# Reading the interface of a PqqD minibinder, mutant by mutant

The target was PqqD from Actinomycetes, a peptide chaperone in pyrroloquinoline quinone biosynthesis. All structures and binding effects described here are model predictions, not experimental findings.

Target sequence: MDITDPTARPRLAPHVRMVFNAARGEHALLSPETVWVINATGAAIVELCDSQRTIAEIGAELRGRYDQVADGDVQRFVADLVTKHGMEVDHG

Starting minibinder, 94 residues: MITLPFRSESDAEGVLREVEKYMPLSPRNKRRVVEALREAYRKLKDFGVEHAVVSRDDKYVYVEFVDKNGNLLGQISLSKRNGNLKIHFLPLAQ

Co-folded model of the target and the binder:
């Protein structure tokens, strides 16, 4: 099964949260085990990862707000973080 | 969650006592935690650290270091399962 299925509903993995690093002006995902620096597009994606929106819905909402979000950017971001154990998806 | 002063290395002892409310620590692990807290102060003093916020969930105890405005400067996490300690200083992250 493709973990980037557009109907999947992503959420941050347990114990992972987004924080703003004021000293560096960057967002990061913080877990008990590690820190992942993310860019503005990643932060916008994470803000919409509420386990209710599908990947497709997140993409559509971001393209309505930001011209620079390409098709597939959300799927790639989510897939990368699922591989790193920073996100989980629900299929149903 | 409990917010404690964190304005000198000596404040590390008060934070350690709060952590001990949530998980038992061997004498060795007490020393590891207090040294991590002292190192956190030394690393974060120039970034305006003012408080340590102690909290927990089902697997971890956390100590979060904040400045006077509440901006997060770093985190220590302690695994309740095995005692593993991780530390992250956000101003110094790469």

The site on the target comprised strand residues R17, V19, N21, L30, S31, T34 and V35, and loop residues H15, A22, A23, R24, P32 and E33. It offered nonpolar surfaces, charged side chains and backbone groups available for hydrogen bonding. Every mutation below was made in the binder, on the current lead, meaning the best design up to that point.

## 1. Y62M, N71E, L72S and S77N

When Y62M, N71E, L72S and S77N went into the binder, predicted affinity fell sharply. Binder Y62, N71 and L72 had rested against target P32, A22 and V19 respectively, while binder S77 hydrogen-bonded to the P32 backbone. The mutant could not be placed reliably, so its contacts were unknown, but losing an aromatic ring and a leucine may have cost nonpolar packing. The starting design remained the current lead.

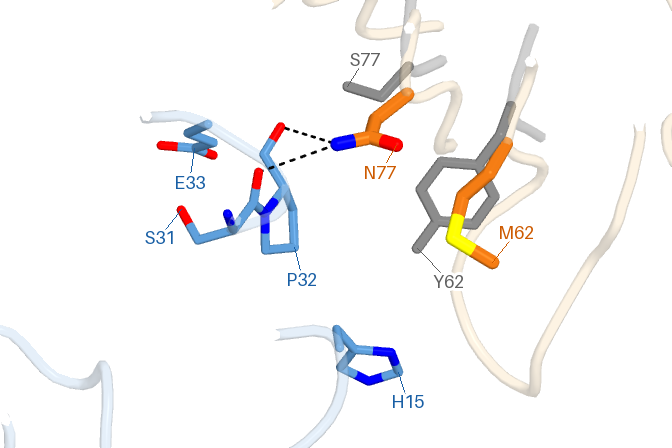
S77N and Y62M near target H15, S31, P32 and E33, with old side chains gray, new ones orange and target residues blue. The close-ups each come from a single predicted structure, whose polar contacts are dashed; the discussion ignores those that don't recur across predictions.

## 2. D57R, Y60F, E64D and P91I

The model suggested that D57R, Y60F, E64D and P91I left affinity far lower than before. No dependable complex emerged, and the set was dropped. D57R reversed the charge of a hydrogen-bond partner of target H15, and Y60F removed the hydroxyl that probably bonded to target E33. The other mutations altered contacts with target R17 and A23, so blame could not be assigned.

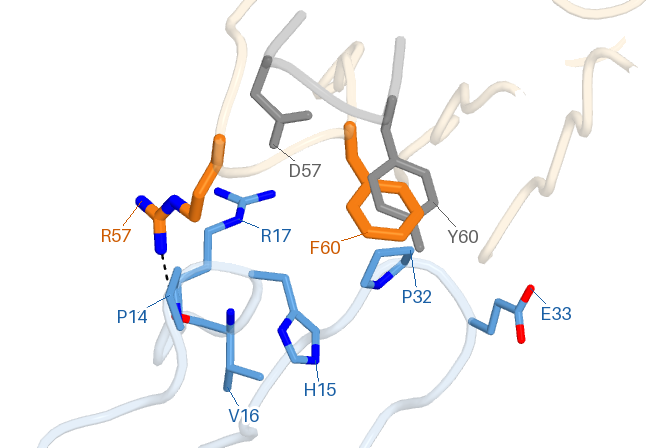
D57R and Y60F beside target H15, R17, P32 and E33.

## 3. Y60E, Y62F and K86M

It seemed that Y60E, Y62F and K86M left predicted affinity much lower. Both binder tyrosines had leaned on target P32, with Y60 also reaching target H15, and binder K86 had lain against target E33. The new arrangement was uncertain, but adding an acid and removing a positive charge near E33 could have caused repulsion. The current lead stood.

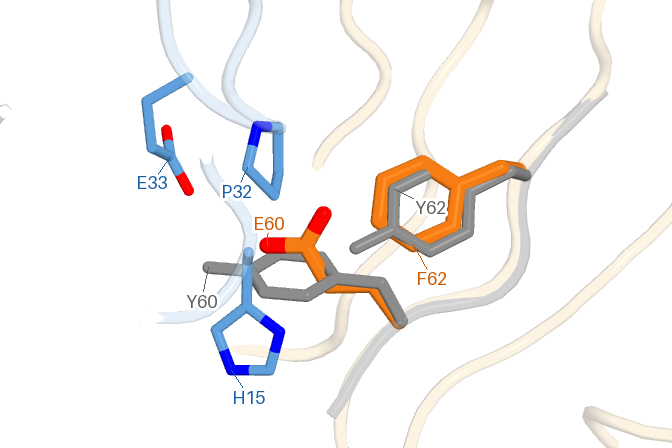
Y60E and Y62F overlaid on the earlier pose, with target H15, P32 and E33.

## 4. E64M, P91E, A93L and Q94N

The model said that E64M, P91E, A93L and Q94N greatly weakened the interface. Binder E64 had formed a salt bridge with target R17, which uncharged methionine cannot do. The other positions lay in the binder's tail, beside target A23 and R24. Without a trustworthy structure, the missing charge was only a plausible cause, and the mutant was discarded.

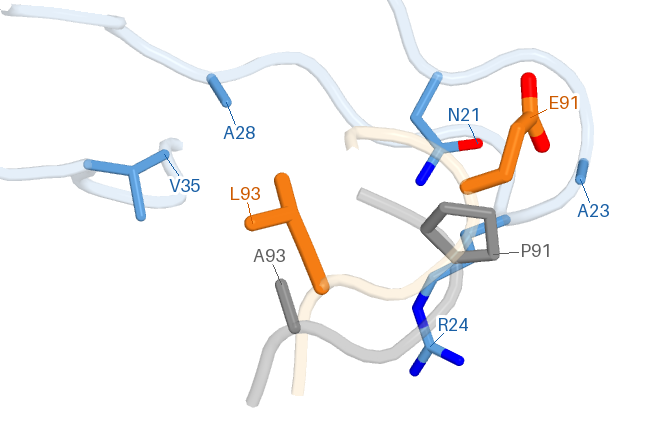
P91E and A93L near target N21, A23 and R24.

## 5. E64D

The E64D mutant was compared with the current lead, and its predicted binding was judged better. Aspartate kept the salt bridge to target R17 with a side chain one carbon shorter. Elsewhere, binder H88 gained hydrogen bonds to the backbone of target S31 and P32, while binder Q75 and S77 lost theirs. Target P32 also gained contact with binder K86 and lost it with binder Y62.

The shorter acid may have let the binder settle differently against the target. E64D had been part of the unsuccessful second mutant, which shows how a group can hide a useful mutation. This design became the current lead.

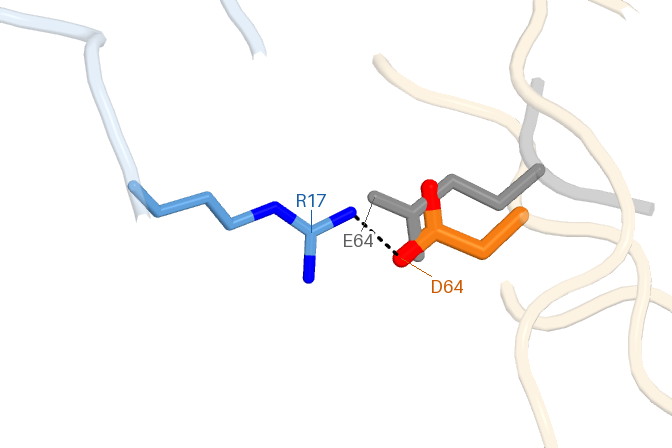
E64D beside target R17.

## 6. Y60I, H88L and L90Y

The predicted outcome of Y60I, H88L and L90Y for target engagement was a large loss. Leucine could not reproduce the side-chain hydrogen bonds of binder H88, and Y60I removed a ring from target H15 and P32. L90Y added bulk where the binder's backbone bonded to target N21. Any of these might have mattered, since the mutant's placement was unresolved. It was set aside.

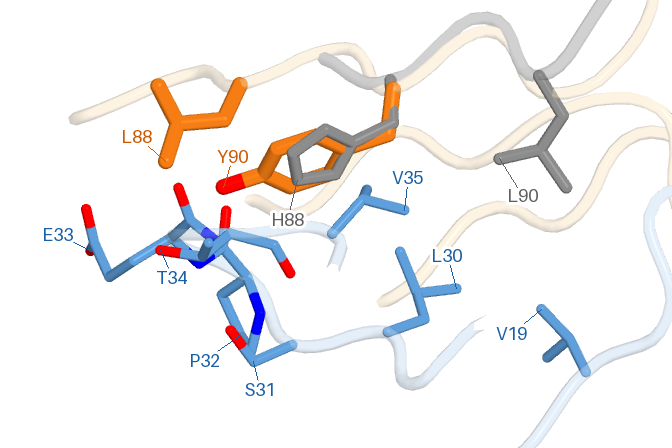
H88L and L90Y overlaid on the earlier pose, with target V19 and L30 through V35.

## 7. D58N, D64R, N71I and H88Y

Putting D58N, D64R, N71I and H88Y into the binder made predicted affinity fall steeply. Binder D58 had only grazed target H15, binder N71 had met target A22, and binder H88 had lain along target L30, T34 and V35. The model found no convincing fit. A likely problem was D64R, which set a positive charge opposite target R17. The current lead was unchanged.

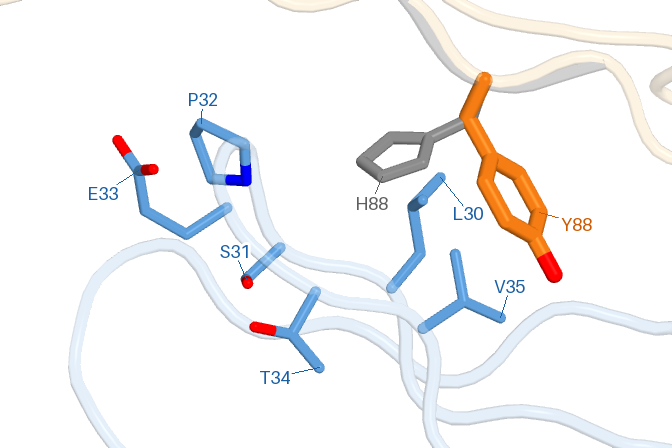
H88Y overlaid on the earlier pose, with target L30 through V35.

## 8. D58E, Y60H and L72A

The model suggested that D58E, Y60H and L72A left affinity far below that of the current lead, which was retained. D58E lengthened an acid at the fringe of the interface. Y60H shrank the ring facing target H15 and P32, and L72A removed most of the side chain touching target V19. Reduced packing was a reasonable guess, though no reliable structure was available to check it.

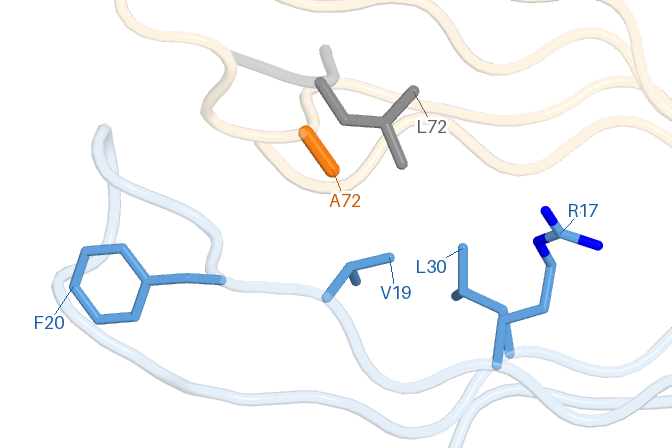
L72A near target R17, V19, F20 and L30.

## 9. D58E, Y60F, N71D and L72F

It appeared that D58E, Y60F, N71D and L72F left computed affinity much lower. The first two were conservative changes near target H15. N71D introduced charge beside target A22, while L72F placed a larger, rigid group beside target V19. Either might have fitted poorly, but the binding geometry was too uncertain to tell. None was carried forward.

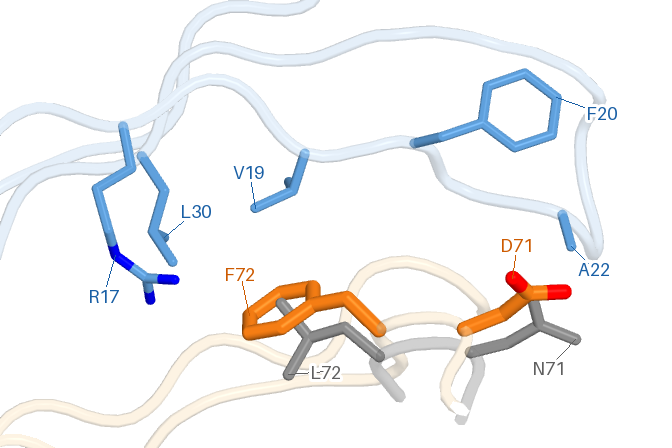
L72F and N71D near target V19, F20 and A22.

## 10. Q75F, H88F, P91A and A93P

According to the model, Q75F, H88F, P91A and A93P strengthened the interface. Binder F75 kept the glutamine's contact with target L30 and also reached target V35. Binder F88 gave up the histidine's hydrogen bonds and lay across target P32, E33, T34 and V35. In the tail, binder A91 and P93 only brushed target A23 and R24.

Binder Y62 regained its contact with target P32, binder S77 recovered its hydrogen bond there, and binder L90 met target L30, although binder K86 drew away from P32. Covering nonpolar surface with aromatic rings probably helped, but no mutation was tested alone. All four entered the current lead.

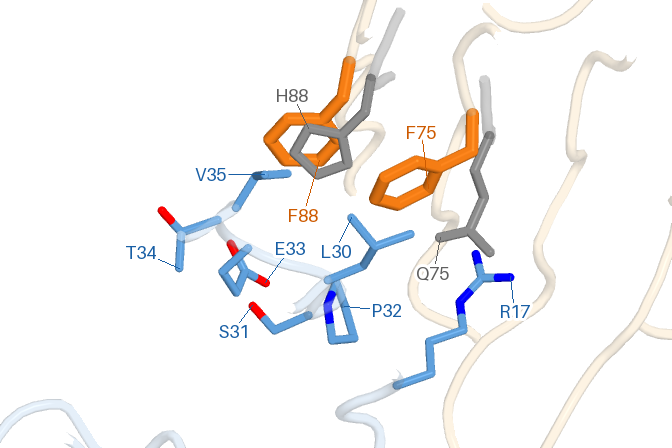
H88F and Q75F with target R17 and L30 through V35.

## 11. Y62S, D64Y, L72D and K86Q

The mutant carrying Y62S, D64Y, L72D and K86Q was weighed against the current lead, and its predicted binding was far worse. It removed the charges behind the salt bridges from binder D64 to target R17 and from binder K86 to target E33. It also put small polar groups where larger side chains had covered target P32 and V19. These losses may explain why no credible complex was found, and the mutant was rejected.

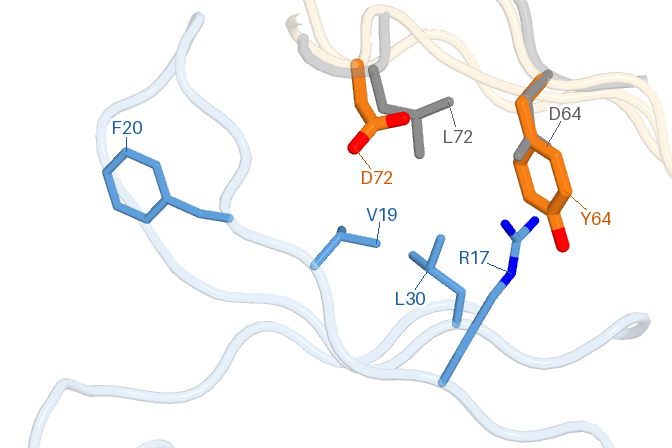
L72D and D64Y overlaid on the earlier pose, with target R17, V19, F20 and L30.

## 12. Y62L, F75I and L90M

For Y62L, F75I and L90M, the modelled result was a large loss of engagement. Binder L62 still touched target P32, and binder M90 kept the backbone hydrogen bond to target N21. Binder I75 and M90 both contacted target L30 but no longer reached target V35, while binder K86 gained packing against target E33. Hydrophobic character alone was apparently insufficient without shape and reach. The current lead stayed.

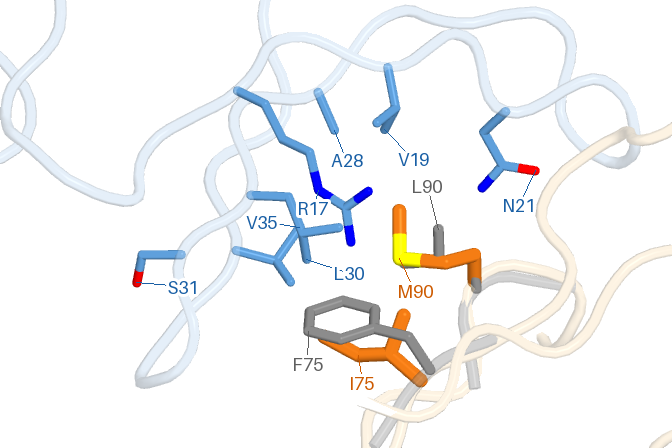
L90M and F75I near target N21, L30 and V35.

## 13. H51F, D64E, F88A and P93A

When H51F, D64E, F88A and P93A were introduced, predicted affinity dropped heavily. Binder H51 had made no stable target contact, and binder P93 very little. F88A removed the ring spanning target P32 through V35, and D64E undid the earlier favorable shortening opposite target R17. Those two were the likelier causes, though the mutant could not be positioned with confidence. It was not kept.

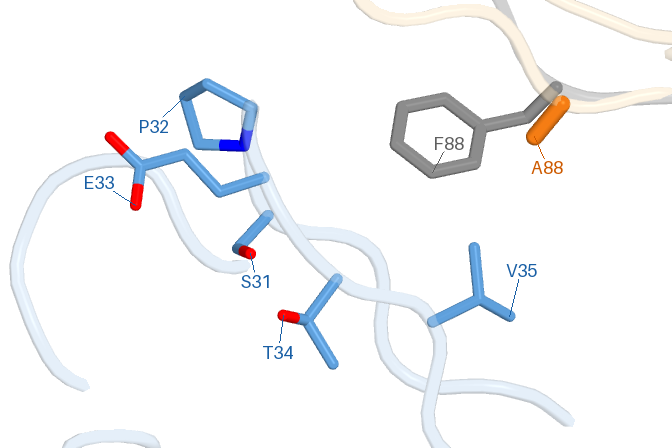
F88A beside target S31 through V35.

## 14. N71F, L72Y and F75I

The model suggested that N71F, L72Y and F75I left affinity much lower than before. The new rings at binder positions 71 and 72 maintained contact with target A22 and V19. Binder I75 again touched target L30 but missed target V35. That repeated loss pointed to a role for phenylalanine's reach, although other mutations accompanied F75I both times. The current lead held.

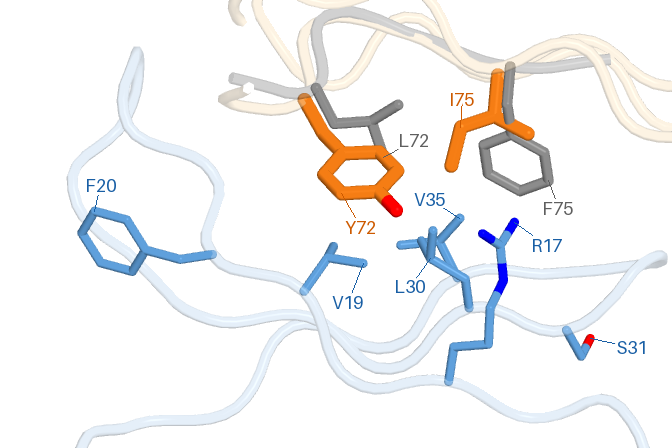
F75I and L72Y near target V19, L30 and V35.

## 15. L37A, K59E and N82T

It seemed that L37A, K59E and N82T left predicted affinity higher. Binder K59 had simply rested against target H15, whereas E59 kept that contact and added a hydrogen bond, which a carboxylate can readily accept from histidine. Binder positions 37, in a helix, and 82, in a loop, had no persistent target contact before or after. The new bond was the most visible explanation, but indirect effects could not be excluded. All three mutations joined the current lead.

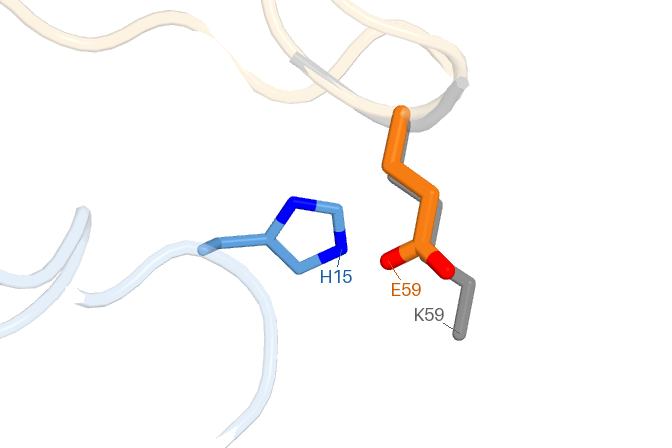
K59E beside target H15.

## 16. K86I

The model said that K86I left the interface about as strong as before. Binder K86, in the fifth strand, had only skimmed target P32 and E33. Isoleucine settled against E33, but binder E59 lost its hydrogen bond to target H15. The gain and loss may have offset each other, and lysine was retained.

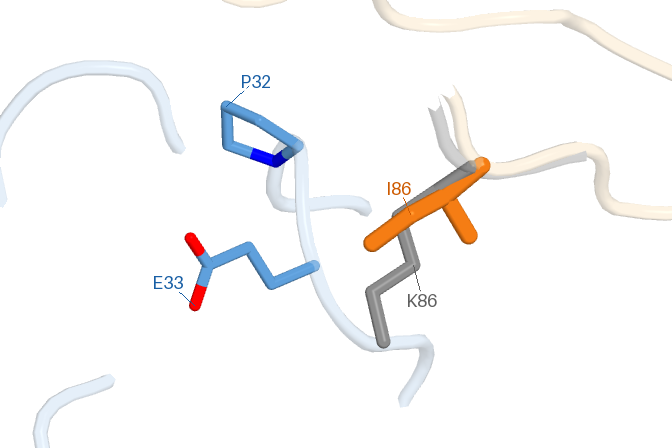
K86I beside target P32 and E33.

## 17. L92W

The L92W mutant was assessed against the current lead, and its computed binding was judged worse. Leucine and tryptophan at this tail position both made only glancing contact with target R24, so the larger ring added little. Binder K86 gained contact with target E33. The contacts did not explain the decline, and leucine stayed.

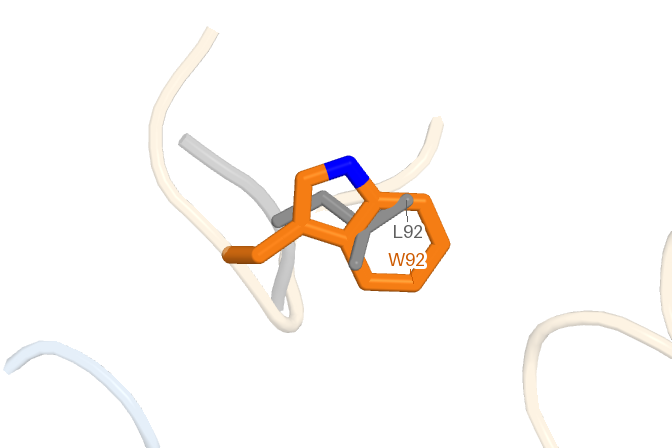
L92W, with no target residue close enough to be drawn.

## 18. D57N

The predicted outcome of D57N for target engagement was a loss. Asparagine in this binder loop still hydrogen-bonded to target H15, and binder K86 gained contact with target E33. A charged acceptor may have suited the histidine better than a neutral amide, though the contacts alone did not establish this. Aspartate was kept.

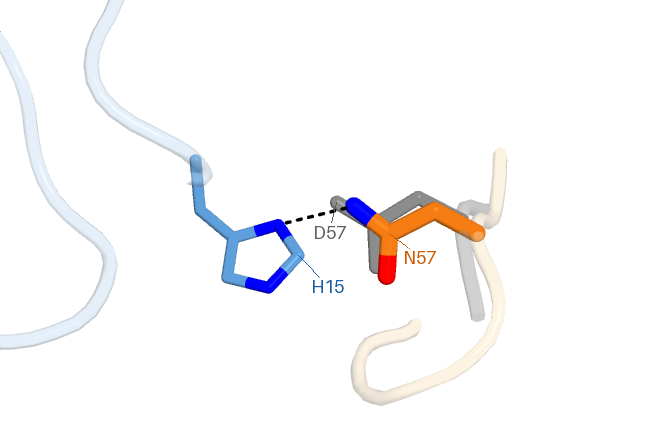
D57N beside target H15.

## The final design and what PqqD wants from a binder

The best design was mutant 15, carrying L37A, K59E, E64D, Q75F, N82T, H88F, P91A and A93P. Its predicted binding was far better than that of the start, and its interface was modelled with confidence.

Final sequence: MITLPFRSESDAEGVLREVEKYMPLSPRNKRRVVEAAREAYRKLKDFGVEHAVVSRDDEYVYVDFVDKNGNLLGFISLSKRTGNLKIFFLALPQ

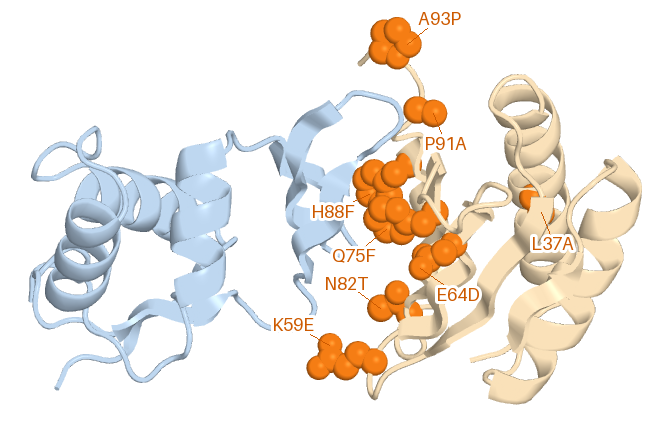
The final complex, with the target pale blue, the binder pale orange and side chains that differ from the start as orange spheres.

The predictions favored acidic binder residues facing target H15 and R17: D57 and E59 for the histidine, and the short D64 for the arginine. Single mutations supported the choices at 57 and 64. Evidence from grouped mutations favored aromatic rings, with binder F75 over target L30 and V35, binder F88 along target P32 through V35, and binder Y60 and Y62 against target P32. Binder S77 hydrogen-bonded to the target P32 backbone, binder N71 touched target A22, and binder L90 combined a backbone bond to target N21 with packing against target L30.

The predictions disfavored neutralizing binder position 57 and putting tryptophan at 92. They also went against combinations that removed the acid at 64, trimmed the aromatic rings or replaced binder L72, whereas position 86 tolerated isoleucine. Overall, they favored a binder with carboxylates beside target H15 and R17 and broad rings that reached across the surface from target L30 to V35.